The binder in this exercise covers a stretch of β-strands and adjoining loops on a single-stranded DNA-binding protein from Rhabditomorpha, a surface that mixes aromatic rings with histidines and basic side chains. The binder is a three-helix miniprotein of 64 residues. All structures and binding effects here are computed, and only experiments could confirm them.

Target: MLRSALTIPRLTVRSFSLSTRAASEAPSKKDVEDLFSEKPQDNKRSSFSKNHVEIVGGVAADPFHKLGQNNRGFTILNVITNNRYKLANGEFAESKERHTITFFGKKADYVAQNIKKGNRVMIEGRLHYSGGQLLENGDRTPKQTHIHGDNIQSLAPAKN

Starting binder: GDEDEEKREDLFVEMYTIIMNALSDRSDEEMDEMFDKMLDLFDENEDPDIIWDRFLKILREFLS

Predicted complex (target, then binder):
Amino acid sequence: MLRSALTIPRLTVRSFSLSTRAASEAPSKKDVEDLFSEKPQDNKRSSFSKNHVEIVGGVAADPFHKLGQNNRGFTILNVITNNRYKLANGEFAESKERHTITFFGKKADYVAQNIKKGNRVMIEGRLHYSGGQLLENGDRTPKQTHIHGDNIQSLAPAKN
Amino acid sequence: GDEDEEKREDLFVEMYTIIMNALSDRSDEEMDEMFDKMLDLFDENEDPDIIWDRFLKILREFLS
């Protein structure tokens, strides 16, 4: 017998019925001081967030890798994804998207040593937004989106 | 700590993009020199705003 029902992971849902603090007491002096503190409060105000990107595609060019003097390295990888869609006339078309992923540290070294143009890869990462830097003339650089790479796996080319 | 490192990483991506857009017609040696100078800014483990100001100075020298 396969263990299908027992192997499904269960997410622990954080459930807060009522904060015992919120309904029954006036705030203490410490609670008021914490309100005006810029330090993070150690209370139950944190919430779940998810920022996750998963990309499966082909590597468009050999990785661009540089290693700095403090052994700080980076690698930039460009991955192409294809989206096939149906036109109104019943024929299929394709659109391509190029994704730029940046890896830092030891992951950057791994990518530079093991990934080449033409490999198929699965990448996990996070969306980041940068830009808005002040230029000397008072203008700001445009906002831009980029992907910080967290994980990468080379896929077997013959089966995928 | 980790927040400053993420800011440095974001700034790096912006600086890389500027170099690729503004200097794309330069020789491979000039581009490699510019990237080496860029990387040296991050080896200082410095405040991101200071890194940005130094980058603008290097870029101005390179464009002059």

Every mutation is in the binder, and the residues it is said to contact are the target's. Each mutant is compared with the parent sequence, the best design up to that point.

Problem. Asp10, in helix 1, hydrogen-bonds to the target's His128 and His148. What happens with asparagine in place of Asp10?

Solution. The mutation is predicted to be neutral, and the parent stays. The binder shifts, and Asn10 rests against His128 without those hydrogen bonds, which suggests that they are dispensable here.

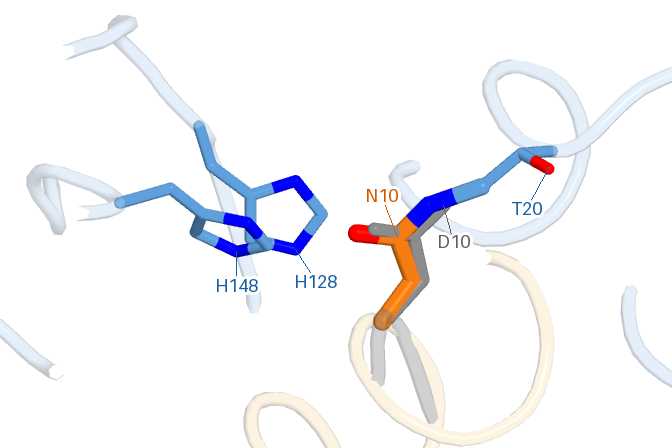
Asparagine in place of Asp10 near target His128 and His148, with the old side chain gray, the new one orange and target residues blue. Only one of the repeated predictions is pictured each time, with dashes for its possible hydrogen bonds; a bond that most other predictions lack is treated as absent in the text.

Problem. Asp36 in helix 2 forms a salt bridge with Lys66, while Leu56 in helix 3 grazes Leu134, Leu135 and Glu136. How does a mutant fare with glutamate in place of Asp36 and phenylalanine in place of Leu56?

Solution. It ranks lower and is dropped. No reliable binding arrangement emerges, so contacts cannot explain the result. Glutamate keeps the charge but adds length, and phenylalanine adds bulk; either could be responsible.

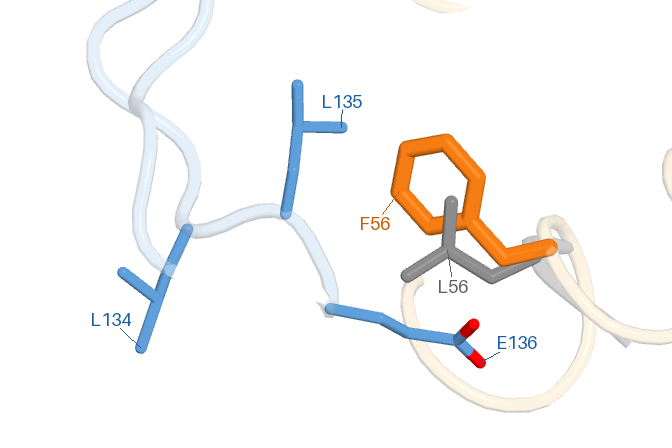
Phenylalanine in place of Leu56, overlaid on the parent's pose beside target Leu134, Leu135 and Glu136.

Problem. Asp36 pairs with Lys66, and nearby Asp40 lightly touches Gln69. What follows from glutamine in place of Asp36 and isoleucine in place of Asp40?

Solution. Predicted affinity decreases, and the parent is retained. The mutant's placement is uncertain. Losing acidic groups near a lysine may hurt, but the earlier mutant with Glu36 also fell, so charge need not be the whole story.

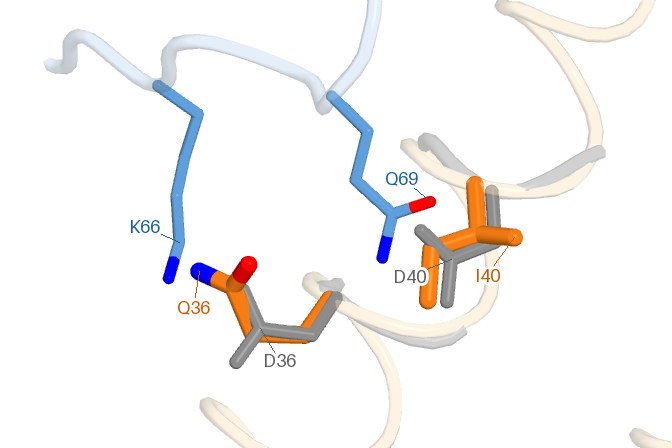
Glutamine in place of Asp36 and isoleucine in place of Asp40, overlaid on the parent's pose near target Lys66 and Gln69.

Problem. Asn21 in helix 1 has no lasting target contact, and Glu44, in a loop, just brushes Asn70. What is the effect of glutamine in place of both Asn21 and Glu44?

Solution. The pair is predicted to improve binding, and this mutant becomes the parent. In a shifted pose, Gln21 lies against Pro142 and hydrogen-bonds to its backbone and to Gln144, while Gln44 makes no consistent contact. The extra methylene at 21 plausibly brings the amide within reach, though neither mutation is tested alone.

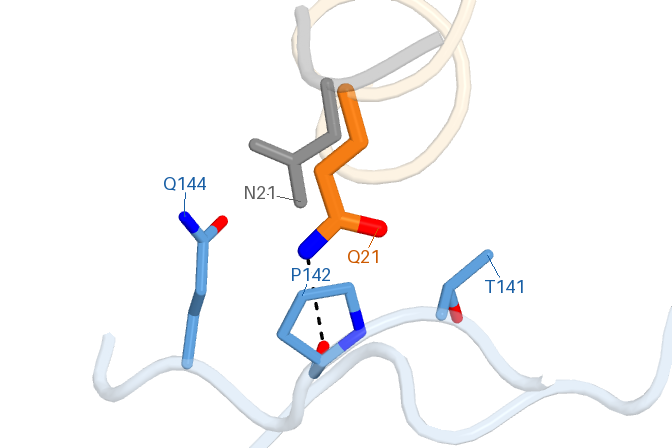
Glutamine in place of Asn21, with target Thr141, Pro142 and Gln144.

Problem. In this parent, Glu6 in helix 1 lies against Arg126 and forms a salt bridge with it, while Asp32 in helix 2 forms one with Lys66. What does methionine in place of both Glu6 and Asp32 do?

Solution. Predicted affinity decreases sharply, so the mutant is discarded. The model cannot dock it convincingly. Methionine cannot pair with a positive charge, and losing both salt bridges is a likely cause, although their shares are unknown.

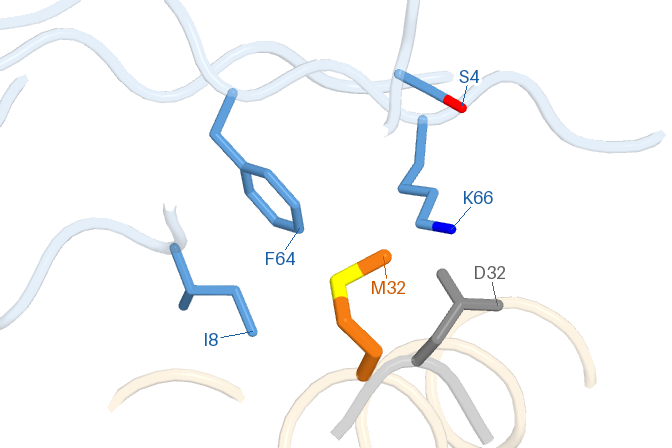
Methionine in place of Asp32, with target Phe64 and Lys66.

Problem. Asp43 in helix 2 rests on Gln69 and hydrogen-bonds to its backbone, and the loop residue Asn45 skims Arg72. What about serine in place of Asp43 and alanine in place of Asn45?

Solution. By the model, this mutant is less likely to bind, and the parent stands. No dependable pose is found. The shorter side chains may fail to reach the target's loop around Gln69.

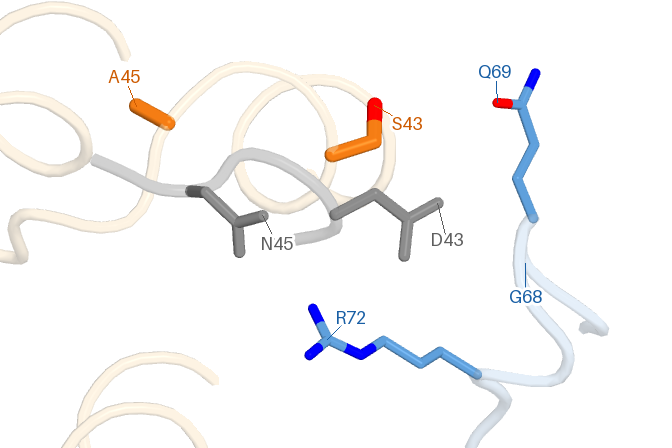
Serine in place of Asp43 and alanine in place of Asn45, overlaid on the parent's pose near target Gly68, Gln69 and Arg72.

Problem. Glu9 in helix 1 lies against the ring of Phe104. What comes of proline in place of Glu9?

Solution. The mutation is predicted to be strongly deleterious and is rejected. The complex has no well-defined arrangement. Proline lacks the backbone NH that a helix needs, so it probably distorts helix 1 as well as removing glutamate's contact.

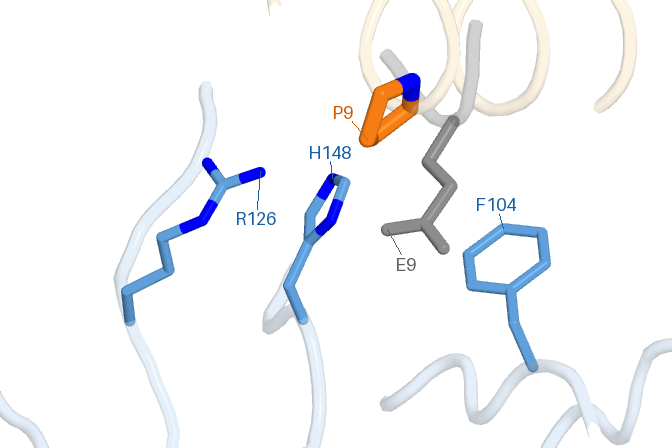
Proline in place of Glu9, overlaid on the parent's pose near target Phe104, Arg126 and His148.

Problem. Glu14 in helix 1 touches Ser130 and hydrogen-bonds to the backbone of Gly131. How does aspartate in place of Glu14 compare?

Solution. Predicted affinity increases, and Asp14 is carried forward. It hydrogen-bonds to His128 instead, and as the pose adjusts, binder Ile18 meets Gly131 while binder Asp43 stops packing on Gln69. The charge is unchanged, so the shorter reach probably suits this strand better.

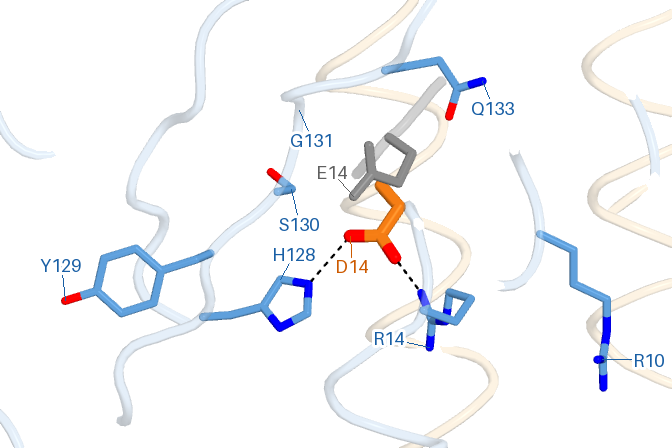
Aspartate in place of Glu14, with target His128, Ser130, Gly131 and Gln133.

Problem. Glu9 still rests on Phe104. What happens with alanine in place of Glu9?

Solution. The mutant ranks lower and is set aside. Ala9 touches Phe74 and Phe104, but the binder sits in a different pose. Since alanine favors helices, glutamate's length or charge seems to matter in its own right.

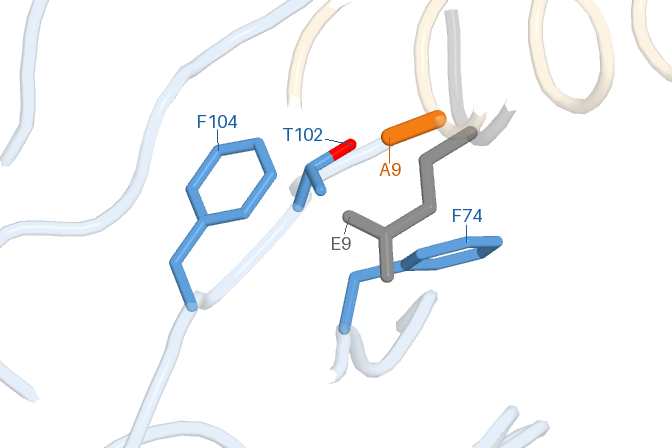
Alanine in place of Glu9, with target Phe74, Thr102 and Phe104.

Problem. Arg8 in helix 1 sits near the like-charged Arg72, and Leu39 in helix 2 packs against Lys66, Gly68 and Phe74. What results from tyrosine in place of Arg8 and glutamine in place of Leu39?

Solution. Together they are predicted to impair binding, and neither is kept. Tyr8 lies on Arg72; Gln39 touches Leu67, Gly68 and Phe74 and hydrogen-bonds to the Arg72 backbone. The pose shifts, adding contacts for binder Phe42 and Asp43 but costing some for Val13, Ile18 and Phe35. A polar amide beside Phe74 may outweigh any relief of repulsion.

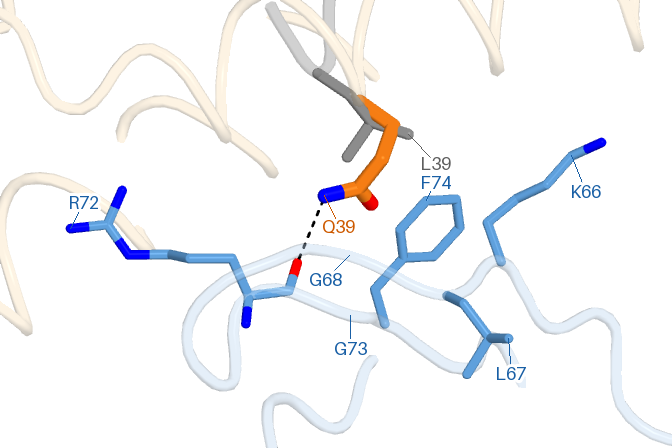
Glutamine in place of Leu39, with target Lys66, Leu67, Gly68, Arg72 and Phe74.

Problem. In helix 1, Glu6 now only grazes Arg126, while Phe12 nestles against Phe74 and Phe104. What is the effect of aspartate in place of Glu6 and glutamate in place of Phe12?

Solution. Predicted affinity decreases, leaving the parent in place. The binder adopts another pose, where neither new residue holds a contact. Putting a charge against the aromatic patch is the likelier culprit, though it is not tested alone.

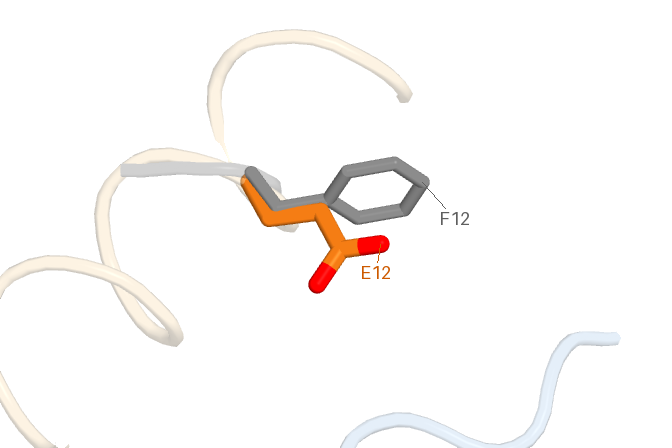
Glutamate in place of Phe12, with no target residue close enough to draw.

Problem. Val13 in helix 1 touches Thr102, His128, His146 and His148, whereas Lys57 in helix 3 has no regular partner. How does the binder respond to methionine in place of Val13 and arginine in place of Lys57?

Solution. The mutant ranks far higher and becomes the parent. Met13 lies against the histidines, and Arg57 stays off the target. Binder Glu9 gains a hydrogen bond to His148, Phe12 reaches Ile76 and Arg8 packs on Arg72, while binder Asp10, Thr17 and Ile18 give up contacts. Flexible methionine may mold to the histidine rings, although Arg57 could also contribute.

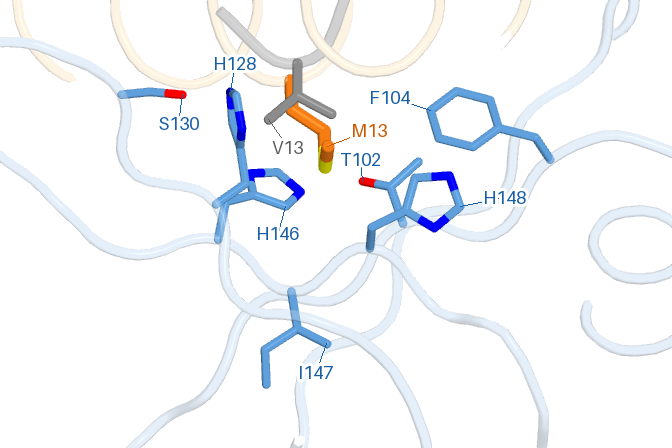
Methionine in place of Val13, with target Thr102, His128, His146 and His148.

Problem. Asp10 now forms a salt bridge with Arg126 and touches His128, and Ile58 in helix 3 makes no stable target contact. What follows from tyrosine in place of Asp10 and serine in place of Ile58?

Solution. The combination is predicted to be deleterious and is dropped. Tyr10 hydrogen-bonds to Arg126 and lies against His128 and His148, but the pose moves, and binder Phe42 leaves Arg72 and Phe104. Asparagine was tolerated at 10 in an earlier parent, so tyrosine's bulk, or Ser58 weakening the binder's fold, may matter more than the lost charge.

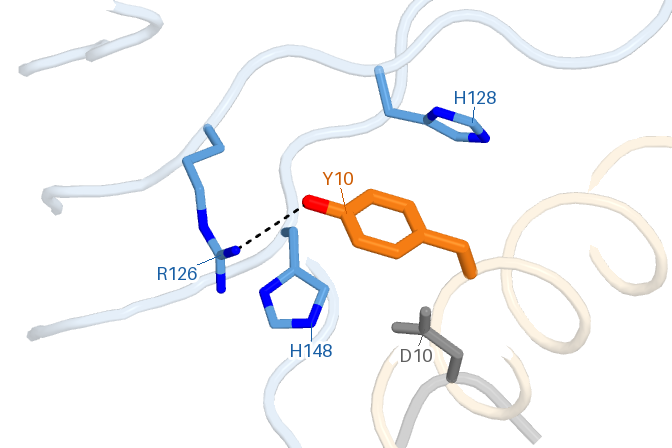
Tyrosine in place of Asp10, with target Arg126, His128 and His148.

Problem. Ala22 in helix 1 contacts Leu135, and Leu56 now brushes Gln133. What about arginine in place of Ala22 and methionine in place of Leu56?

Solution. This mutant is more likely to bind, by the model, and takes over as parent. Both new residues keep the same partners, while binder Thr17 loses a hydrogen bond to His146 and binder Gln21 stops packing on Thr141. The contacts do not explain the gain.

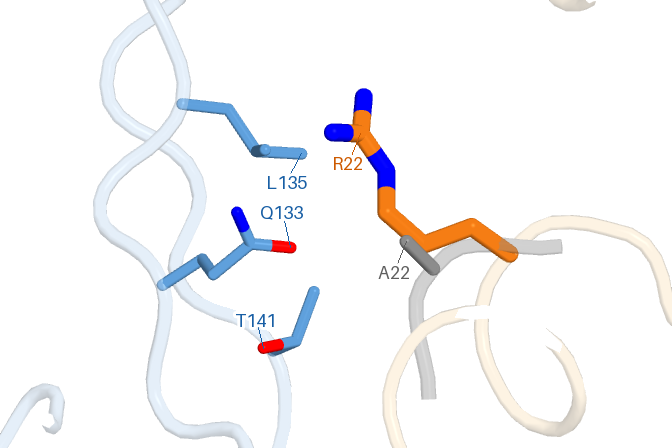
Arginine in place of Ala22, with target Gln133, Leu135 and Thr141.

Problem. In helix 1, Lys7 has no fixed partner and Met13 lies against His128, His146 and His148. What comes of arginine in place of Lys7 and isoleucine in place of Met13?

Solution. The pair is predicted to impair binding and is not adopted. Arg7 finds no partner either. Ile13 keeps the histidines and adds Thr102 and Phe104, but the pose shifts and binder Phe12 loses Ile76 and Thr102. Like valine, isoleucine branches close to the backbone, which may fit less well than methionine's unbranched chain.

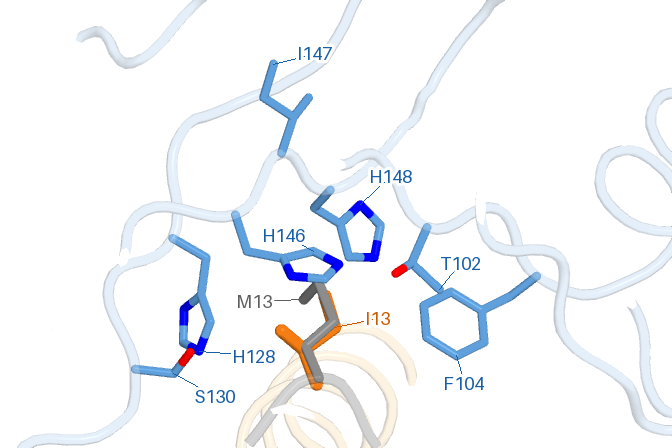
Isoleucine in place of Met13, with target Thr102, Phe104, His128, His146 and His148.

Problem. Lys37 in helix 2 has no persistent contact with the target. What does isoleucine in place of Lys37 do?

Solution. Predicted affinity is essentially unchanged, and the parent stays. Ile37 also lies clear of the target, which probably explains why so different a side chain matters so little.

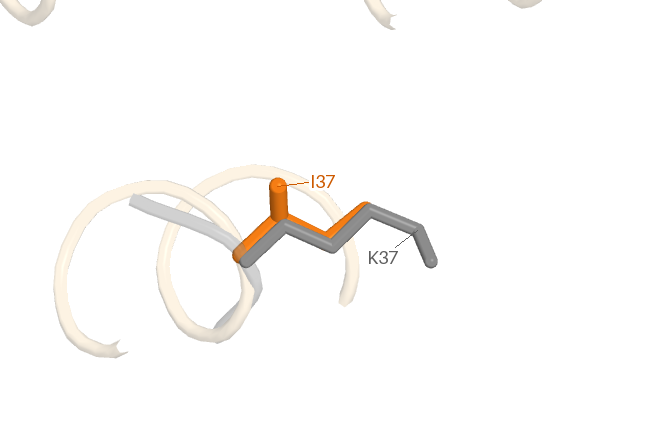
Isoleucine in place of Lys37, with no target residue near enough to show.

Problem. Thr17 in helix 1 rests against Ser130 and Gln144. How does valine in place of Thr17 fare?

Solution. The mutant ranks lower and is not kept. Val17 retains both contacts and adds His146, but binder Arg8 and Phe12 lose packing on Arg72 and Ile76, and binder Asp43 loses a backbone hydrogen bond to Asn70. The two side chains are similar in shape, so threonine's hydroxyl probably suits these polar neighbors better than a methyl.

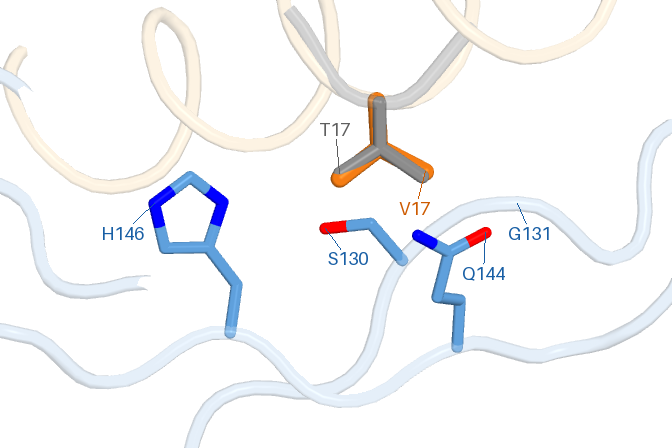
Valine in place of Thr17, with target Ser130, Gln144 and His146.

The best design carries Met13, Asp14, Gln21, Arg22, Gln44, Met56 and Arg57. It ranks far higher than the starting binder, and its interface is predicted with confidence.

Final binder: GDEDEEKREDLFMDMYTIIMQRLSDRSDEEMDEMFDKMLDLFDQNEDPDIIWDRFMRILREFLS

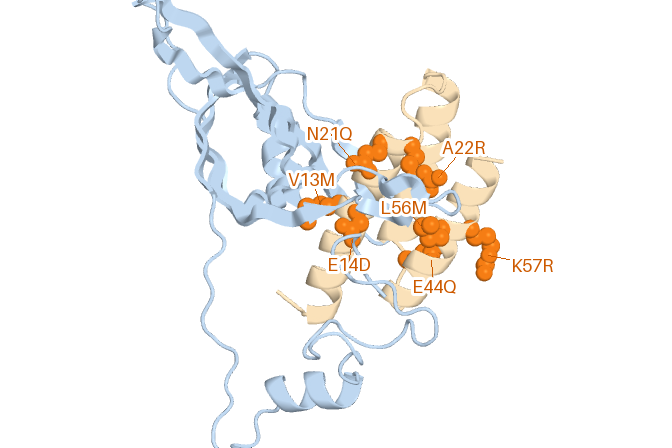
The final complex, with the target pale blue, the binder pale orange and side chains that differ from the start as orange spheres.

The predictions favor a binder whose first helix lies across the target's strands. Binder position 12 calls for an aromatic ring against Phe74, Ile76 and Phe104, and position 13 for a flexible nonpolar chain against His128, His146 and His148. Polar binder residues surround them: glutamate at 9 for Phe104 and His148, the shorter aspartate at 14 for His128 and Ser130, threonine at 17, and glutamine at 21 to reach Thr141, Pro142 and Gln144. In helix 2, the favored design keeps Leu39 on the target's Phe74, Asp36 paired with Lys66, and Asp43 at the loop around Gln69 and Asn70.

The predictions argue against proline within helix 1, alanine at 9 and valine at 17. With less certainty, because these mutations come in pairs, they also disfavor polar or charged groups at 12 and 39, branching at 13, and removing the acids that face the target's Lys66 and Arg126.